# Mutating a helical minibinder against a bacterial DUF3592 protein

The target was a bacterial DUF3592 domain-containing protein, and the sequence used may represent just one of its domains. Its binding site was a mostly helical surface that mixed hydrophobic patches with polar and charged side chains.

Target sequence: MRLKNYIIIAVLIYGGVAGVRLGTPYIRNKIFSHEMGIQAHLMNYGTVIRARNRLLDSARGYKVPVNGDNLVVVKDEERGLIRVEAKYSMTVTVPFGLYSYTWYFHPVVLEKIPPKPQRSF

Starting binder, 72 residues: FFIIIIKYYEKYKKKYYELFNLIYYLFSRINGDDDDDDDAAERNQRLMDEIRRLMQQLEQMREILKFMLSII

Modelled complex:
Amino acid sequence: MRLKNYIIIAVLIYGGVAGVRLGTPYIRNKIFSHEMGIQAHLMNYGTVIRARNRLLDSARGYKVPVNGDNLVVVKDEERGLIRVEAKYSMTVTVPFGLYSYTWYFHPVVLEKIPPKPQRSF
Amino acid sequence: FFIIIIKYYEKYKKKYYELFNLIYYLFSRINGDDDDDDDAAERNQRLMDEIRRLMQQLEQMREILKFMLSII
């Protein structure tokens, strides 16, 4: 069948491409948020500076718009907490510019620092 | 293809947990007074080699993950 088959194929291709473009920021944020958890745990065995630098390198490689201005990496030994936090957004546009969507992400990871023995004073 | 990327990332994460377990085990042995015999020194060297190998594997997997995310 003639023209009708071309229209159906075009709609399926467009929907597939649009779906991939709209869903990509979600996947990138999910992977980066999990990496934030890995680096938070690694801070128990390493330095804050190393963890921060690896997260910035990962953001660049994963195409997540995270830099030194919107990434918080803190090891608070007094409170016994490690905090890794990022706040950013990603805008995606479907083909031909018919629709644009902006994803807002605020991943936060809190990791406990194991308590060391303390004497009662 | 999102499924493939997610499965690869889960494999990457699992390798990190393997690394954490080995590092923890090595620190436990070092803190457990490891100055008593030659078998401890050989075991610790084998652990260090395995940790180094896992770190190299993790860096390779990280580069592949970056590539996968760059093409989408």
């Amino acid at each position: 069948m003639r023209l009708k088959n071309y229209i159906i194929i075009a709609v399926l291709i467009y929907g597939g491409v649009a779906g991939v473009r709209l869903g990509t920021p979600y996947i990138r944020n999910k992977i980066f948020s999990h990496e934030m958890g890995i680096q938070a745990h690694l801070m128990n065995y390493g330095t804050v500076i190393r963890a921060r630098n690896r997260l910035l390198d990962s953001a660049r490689g994963y195409k997540v718009p995270v830099n030194g201005d919107n990434l918080v990496v803190v090891k608070d030994e007094e409170r016994g907490l490690i905090r890794v936090e990022a706040k950013y957004s990603m805008t995606v546009t479907v083909p031909f510019g018919l629709y644009s969507y902006t994803w807002y992400f605020h991943p936060v990871v809190l990791e406990k620092i194991p308590p060391k023995p303390q004497r009662s004073f | 293809f999102f499924i493939i990327i997610i499965k690869y990332y889960e494999k990457y994460k699992k390798k990190y947990y393997e690394l954490f377990n080995l590092i923890y085990y090595l620190f436990s042995r070092i803190n457990g007074d490891d100055d008593d015999d030659d078998d401890a020194a050989e075991r610790n060297q084998r652990l260090m080699d395995e940790i180094r190998r896992l770190m190299q594997q993790l860096e390779q997997m990280r580069e592949i993950l970056k590539f996968m995310l760059s093409i989408i």

The binder's first helix lay along the target from V20 and I27, past H34 and I38, to Y45. Its second helix met target R54, D57, G61 and Y62, and both helices touched target I31. All structures and outcomes here were computed, and none has been tested in an experiment. Each mutant was made from the running best, initially the starting design, and mutations always refer to the binder.

## 1. F2L, I6M, F27H and D33G

Binder F2 rested on target V20, G23 and I27, I6 on target I27, and F27 on target Y45. D33, in a loop, had no lasting contact.

Predicted affinity rose, and this mutant became the running best. M6 reached target K30 and I31 as well as I27, H27 stayed on target Y45, and neither L2 nor G33 held a contact. The longer, flexible methionine may have helped, though the four effects could not be separated.

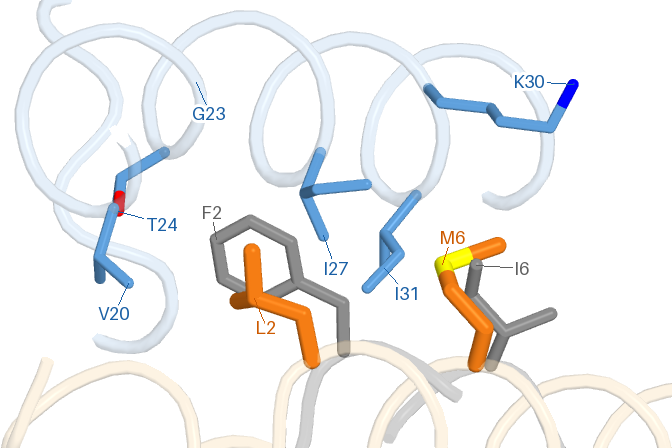
F2L and I6M beside target V20, G23, I27, K30 and I31, with old side chains in gray, new ones in orange and target residues in blue. The close-ups each come from a single predicted structure, whose polar contacts are dashed; the discussion ignores those that don't recur across predictions.

## 2. I3F, Y9H, F20L and D35Y

Binder Y9 lay against target I31 and H34, and F20 against target I38, H41 and L42. Neither I3 nor D35 engaged the target.

Predicted affinity was essentially unchanged, so mutant 1 remained the running best. H9 kept the tyrosine's partners, L20 retained only target H41, and binder N31 picked up target P117. The mutations may each have been neutral, or gains and losses may have cancelled.

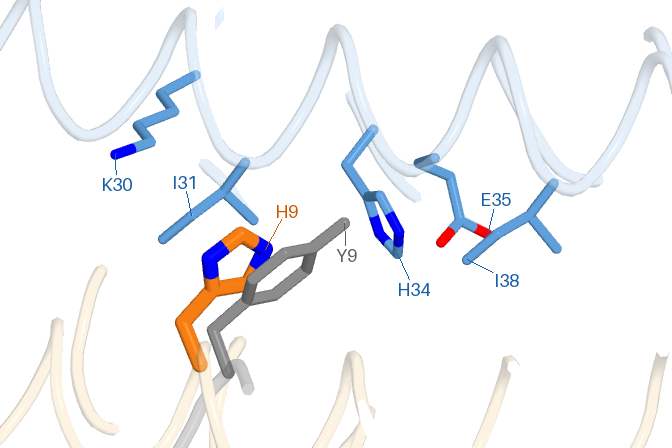
Y9H with target I31, H34, E35 and I38.

## 3. K66Y and L69D

Binder K66 formed a salt bridge with target D57 and lay across G61 and Y62. Binder L69 sat against target I31 and Y62, with a backbone hydrogen bond to R28.

The mutant was a far poorer predicted binder and was dropped. It could not be placed reliably on the target. Losing a charge pair and putting a carboxylate against a hydrophobic patch were both plausible causes.

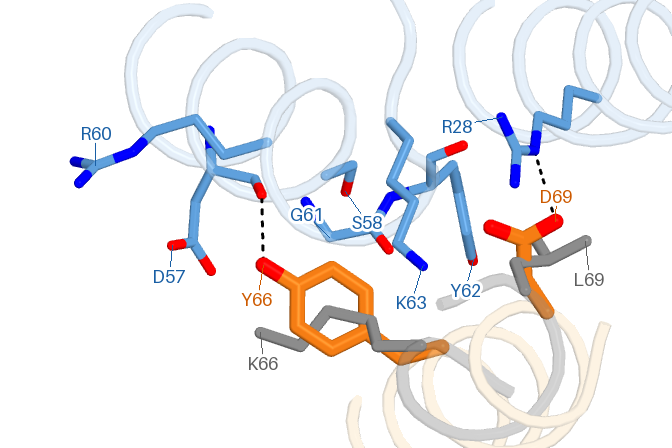
K66Y and L69D near target R28, D57, G61 and Y62.

## 4. I72T

The binder's last residue, I72, leaned on target T24.

The mutant was expected to bind about as well as the running best and was not kept. T72 exchanged that contact for a hydrogen bond to target R28, which suggested that the terminus did not need a hydrophobic side chain.

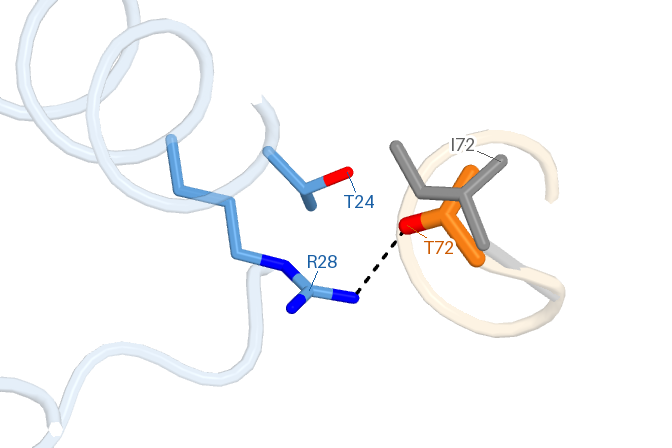
I72T with target T24 and R28.

## 5. Y16Q and L69Y

Binder Y16 touched target I38, while L69 bridged target I31 and Y62.

Predicted affinity fell, and mutant 1 stayed in place. Q16 still met target I38. Y69 kept the backbone bond to target R28 and touched I27 and I31, but no longer Y62, and binder M6 lost target K30. The bulkier ring may have fitted the leucine's space badly, although Y16Q could also have contributed.

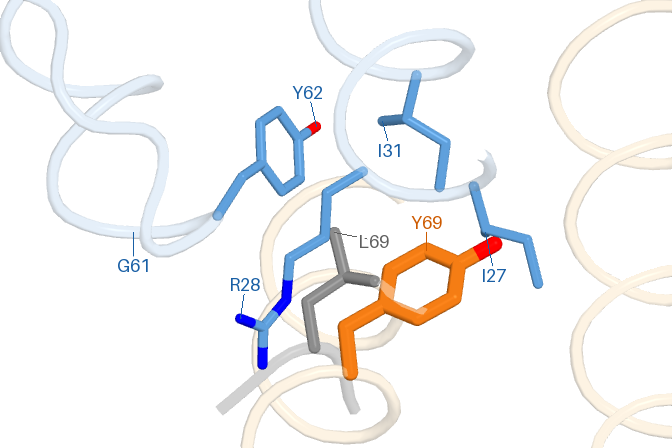
L69Y among target I27, R28, I31 and Y62.

## 6. Y9H

Binder Y9, which contacted target I31 and H34, was now changed on its own.

This mutant was a better predicted binder and became the running best. H9 touched the same residues, so the contacts did not explain the gain; perhaps the smaller ring fitted more easily. The result implied that the other mutations in mutant 2 had together offset this benefit.

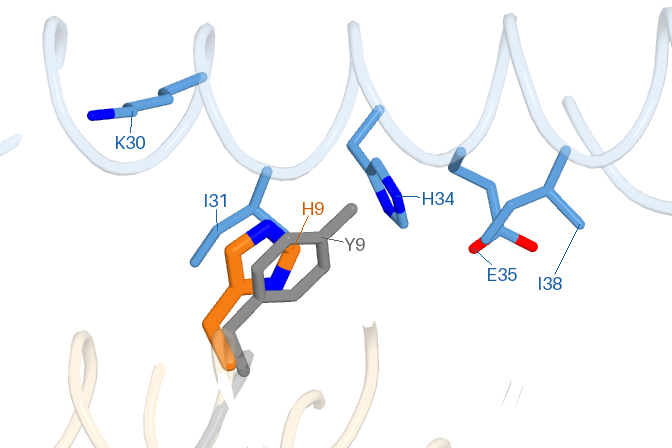
Y9H beside target K30, I31, H34 and E35.

## 7. Y16F and L69F

Binder Y16, on target I38, lost its hydroxyl, and L69, on target I31 and Y62, became aromatic.

Predicted affinity fell sharply, and neither mutation was carried forward. No dependable binding arrangement emerged. As in mutant 5, a ring at position 69 may have been too bulky, but both mutants also altered position 16.

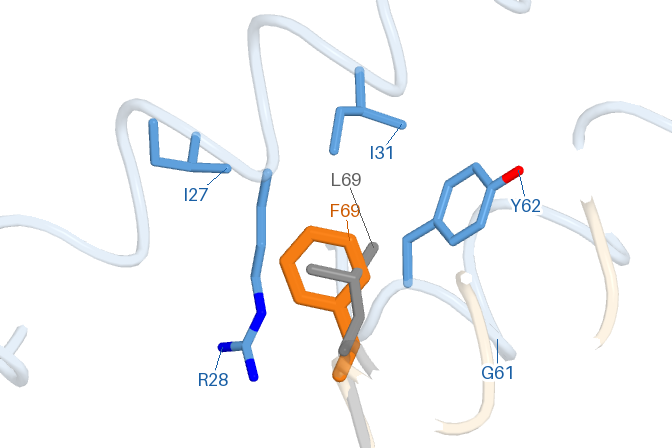
L69F with target I27, R28, I31 and Y62.

## 8. Y16V and I72Q

In the running best, Y16 still rested on target I38 and I72 on target T24.

The double mutant was expected to be a stronger binder and took over as the running best. V16 contacted both target H34 and I38, while Q72 only grazed target V20, T24 and R28. Binder Y12 gave up a hydrogen bond to target E35 and settled against H34 and I38. The compact valine may have made room for this neighbour one helical turn away, though a contribution from Q72 could not be excluded.

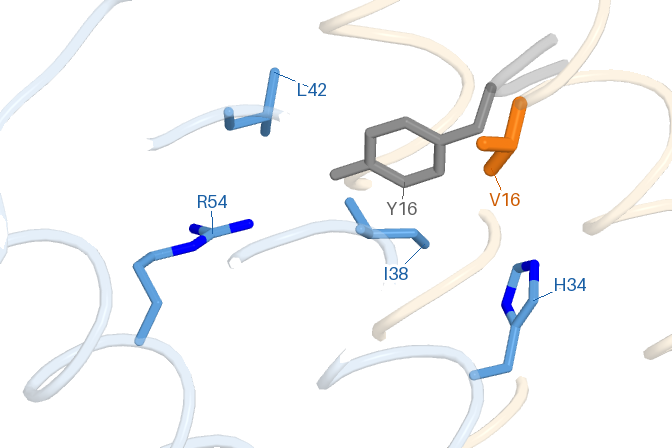
Y16V near target H34, I38, L42 and R54.

## 9. K13M, H27M, N31H and Q72A

Binder K13 lay against target H34. The other contacts were faint: H27 with target Y45, N31 with target R119, and Q72 with target V20, T24 and R28.

The result was a poorer predicted binder, so mutant 8 was retained. M13 added target I38, M27 sat on target Y45, and binder R62 gained packing against target S58. H31 had no stable partner, A72 brushed target T24 and R28, and binder Y12 lost target H34. The added hydrophobic contact apparently did not repay what was lost, but no single cause stood out.

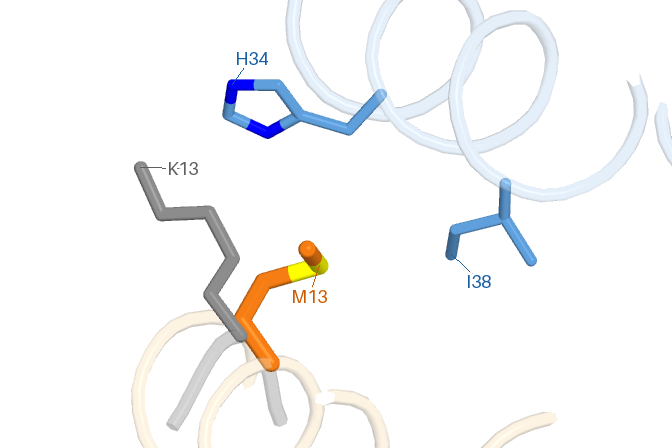
K13M with target H34 and I38.

## 10. M6W, Y12F, K66V and L69F

Binder M6 touched target I27, and Y12 target H34 and I38. On the second helix, K66 paired with target D57, and L69 nestled among target R28, I31 and Y62.

This mutant was expected to be a much weaker binder and was discarded. Its position on the target was too uncertain to assign contacts. Valine could not supply the salt bridge, and the larger residues at 6 and 69 may have crowded the interface.

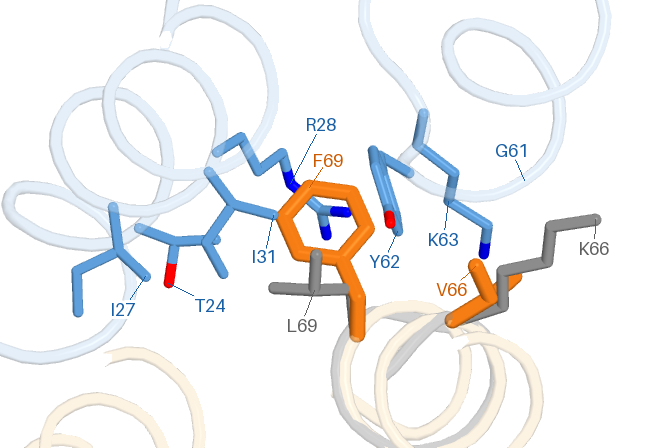
L69F and K66V laid onto the earlier design's pose, near target R28, I31, G61 and Y62.

## 11. L2F, M6Q, F20T and K66R

By this stage binder L2 rested on target V20 and G23. M6 met target I27, F20 met target I38 and H41, and K66 met target D57, G61 and Y62.

Predicted affinity fell steeply, leaving the running best unchanged. The modelled complex was again unreliable. Polar residues at 6 and 20 probably weakened the first helix's hydrophobic face, though either of the other mutations could have mattered too.

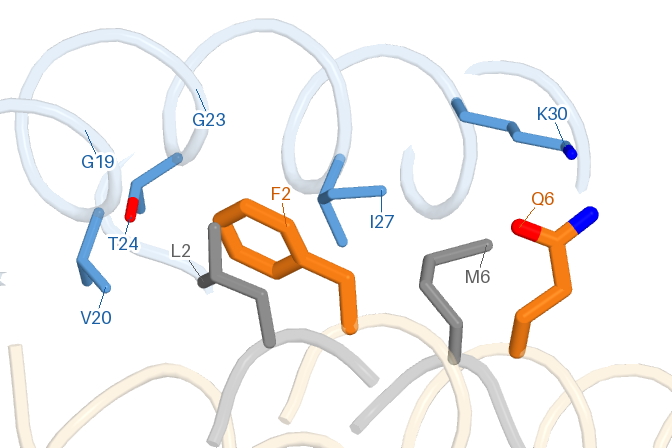
L2F and M6Q beside target V20, G23, I27 and K30.

## 12. F20L

The ring of binder F20 lay against target I38 and H41.

With leucine there, predicted affinity fell and the mutation was rejected. L20 touched target H41 and L42 but not I38, and binder Y12 also lost target I38. The broad phenyl ring seemed to support packing that leucine could not, which may also explain why Y9H brought no gain in mutant 2.

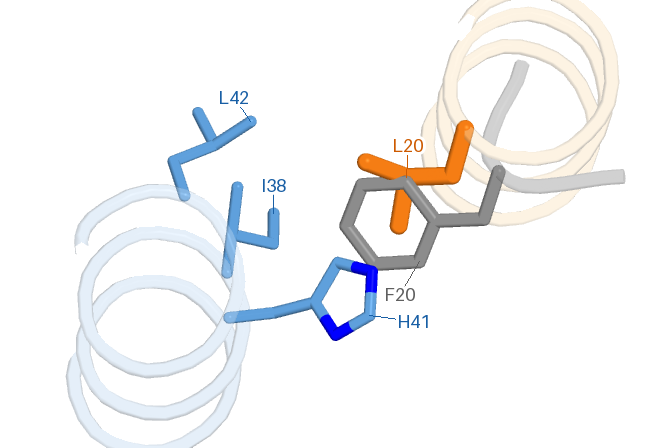
F20L with target I38, H41 and L42.

## 13. L47I

Binder L47, in the second helix, had no persistent contact with the target.

Predicted affinity stayed level, and the leucine was kept. I47 made no lasting contact either, as might be expected of a conservative swap away from the interface.

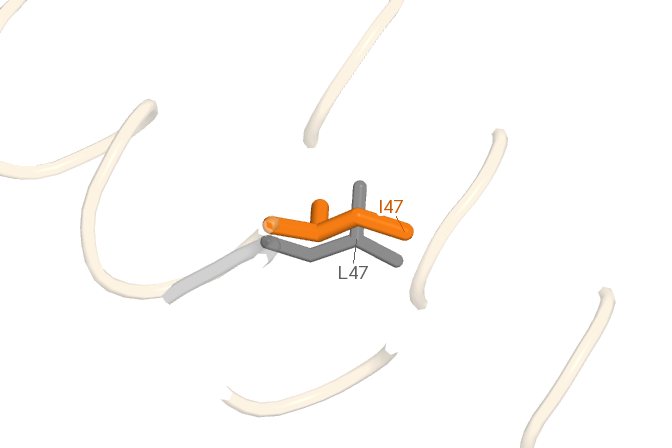
L47I, with no target residue near enough to draw.

## 14. K13T, V16L, L69Q and S70E

Binder K13 and V16 shared target H34, with V16 also on target I38. L69 contacted target R28, I31 and Y62, and S70 had a backbone hydrogen bond to target K63.

The mutant was a much poorer predicted binder and was set aside. It had no trustworthy placement on the target. A polar amide in the hydrophobic position of L69 was a likely cause, but the other three mutations were not tested separately.

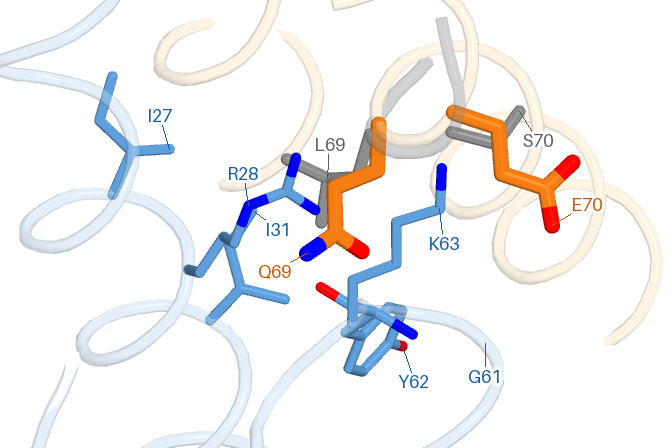
L69Q and S70E laid onto the earlier design's pose, near target R28, I31, Y62 and K63.

## 15. K66R and Q72D

Binder K66 held its salt bridge to target D57 while lying over G61 and Y62. Binder Q72 only skimmed target V20, T24 and R28.

Predicted affinity fell a long way, and mutant 8 remained the running best. R66 stayed on target G61 and Y62 but lost the salt bridge despite its positive charge. D72 formed a new one with target R28, and binder R62 lost its hydrogen bond to the backbone of target R54. Lysine's geometry may therefore have mattered as well as its charge, although D72 could have carried its own cost.

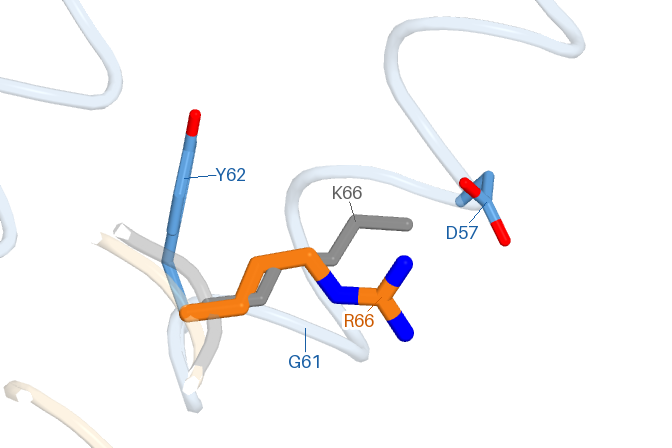
K66R with target D57, G61 and Y62.

## 16. F20L and K66F

This pair replaced binder F20, on target I38 and H41, and K66, the partner of target D57.

The mutant was expected to be a far weaker binder and was not adopted. L20 kept only target H41. F66 lay on target S58, G61 and Y62 without a salt bridge, while binder Y12 lost target I38 and binder L69 lost target I31. The fall exceeded that of F20L alone, suggesting that aromatic packing at 66 could not replace the charge pair.

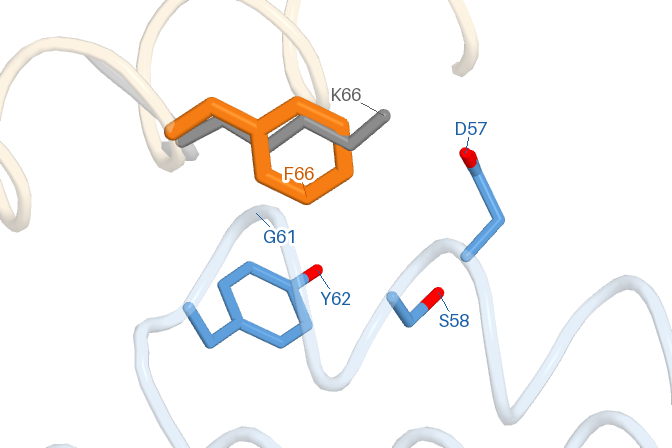
K66F beside target D57, S58, G61 and Y62.

## 17. Y24D

Binder Y24 sat in the first helix, one turn beyond F20, without a consistent target contact.

Predicted affinity rose, and the mutant became the running best. D24 formed hydrogen bonds with target H41 and Y45. The short carboxylate was probably well placed to accept them from the imidazole and the phenolic hydroxyl, bringing an unused position into the interface.

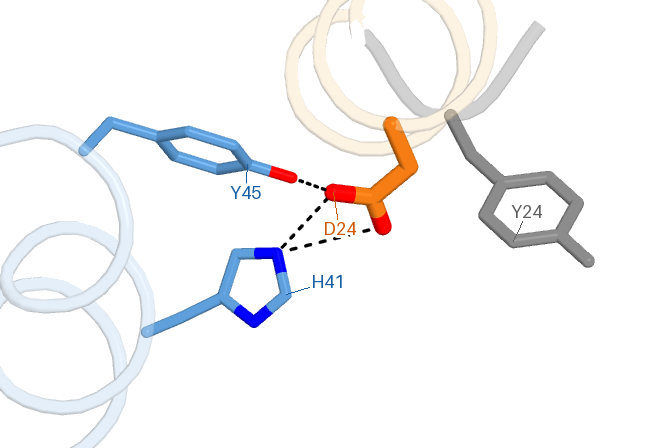
Y24D with target H41 and Y45.

## The final design

Mutant 17 was the overall best, a far better predicted binder than the start, with a confidently modelled interface. It carried F2L, I6M, Y9H, Y16V, Y24D, F27H, D33G and I72Q.

Final sequence: FLIIIMKYHEKYKKKVYELFNLIDYLHSRINGGDDDDDDAAERNQRLMDEIRRLMQQLEQMREILKFMLSIQ

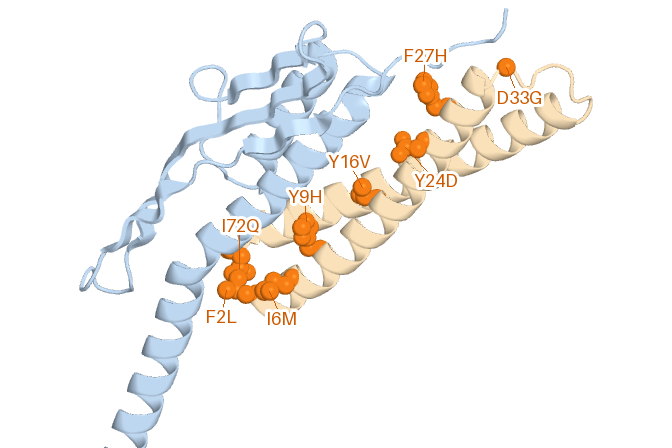
The final complex, with the target in pale blue, the binder in pale orange and side chains that differ from the start as orange spheres.

## What this target wants from a binder

Along the first helix, the predictions favored side chains sized to fit the target's hydrophobic stripe. Binder L2 and M6 covered target V20, G23 and I27, while Y12 and a compact V16 covered target H34 and I38. Single mutations gave the clearest preferences: histidine over tyrosine at 9, against target I31 and H34; phenylalanine over leucine at 20, against target I38, H41 and L42; and aspartate over tyrosine at 24, bonding to target H41 and Y45.

On the second helix, they favored keeping lysine at 66 to pair with target D57, and leucine at 69 to fit against target R28, I31 and Y62. Binder E59 and R62, never mutated, added salt bridges, the former to target R54 and the latter to target E35 and D57. The binder's terminus tolerated neutral polar residues.

The predictions argued against aromatic, polar or charged replacements for L69, and against replacing K66 even with arginine. Every mutant altered at either position was a poorer predicted binder, although each carried other mutations too. Extra hydrophobic contact was no guarantee of a predicted gain, and side-chain shape and well-placed polar partners appeared to count for more.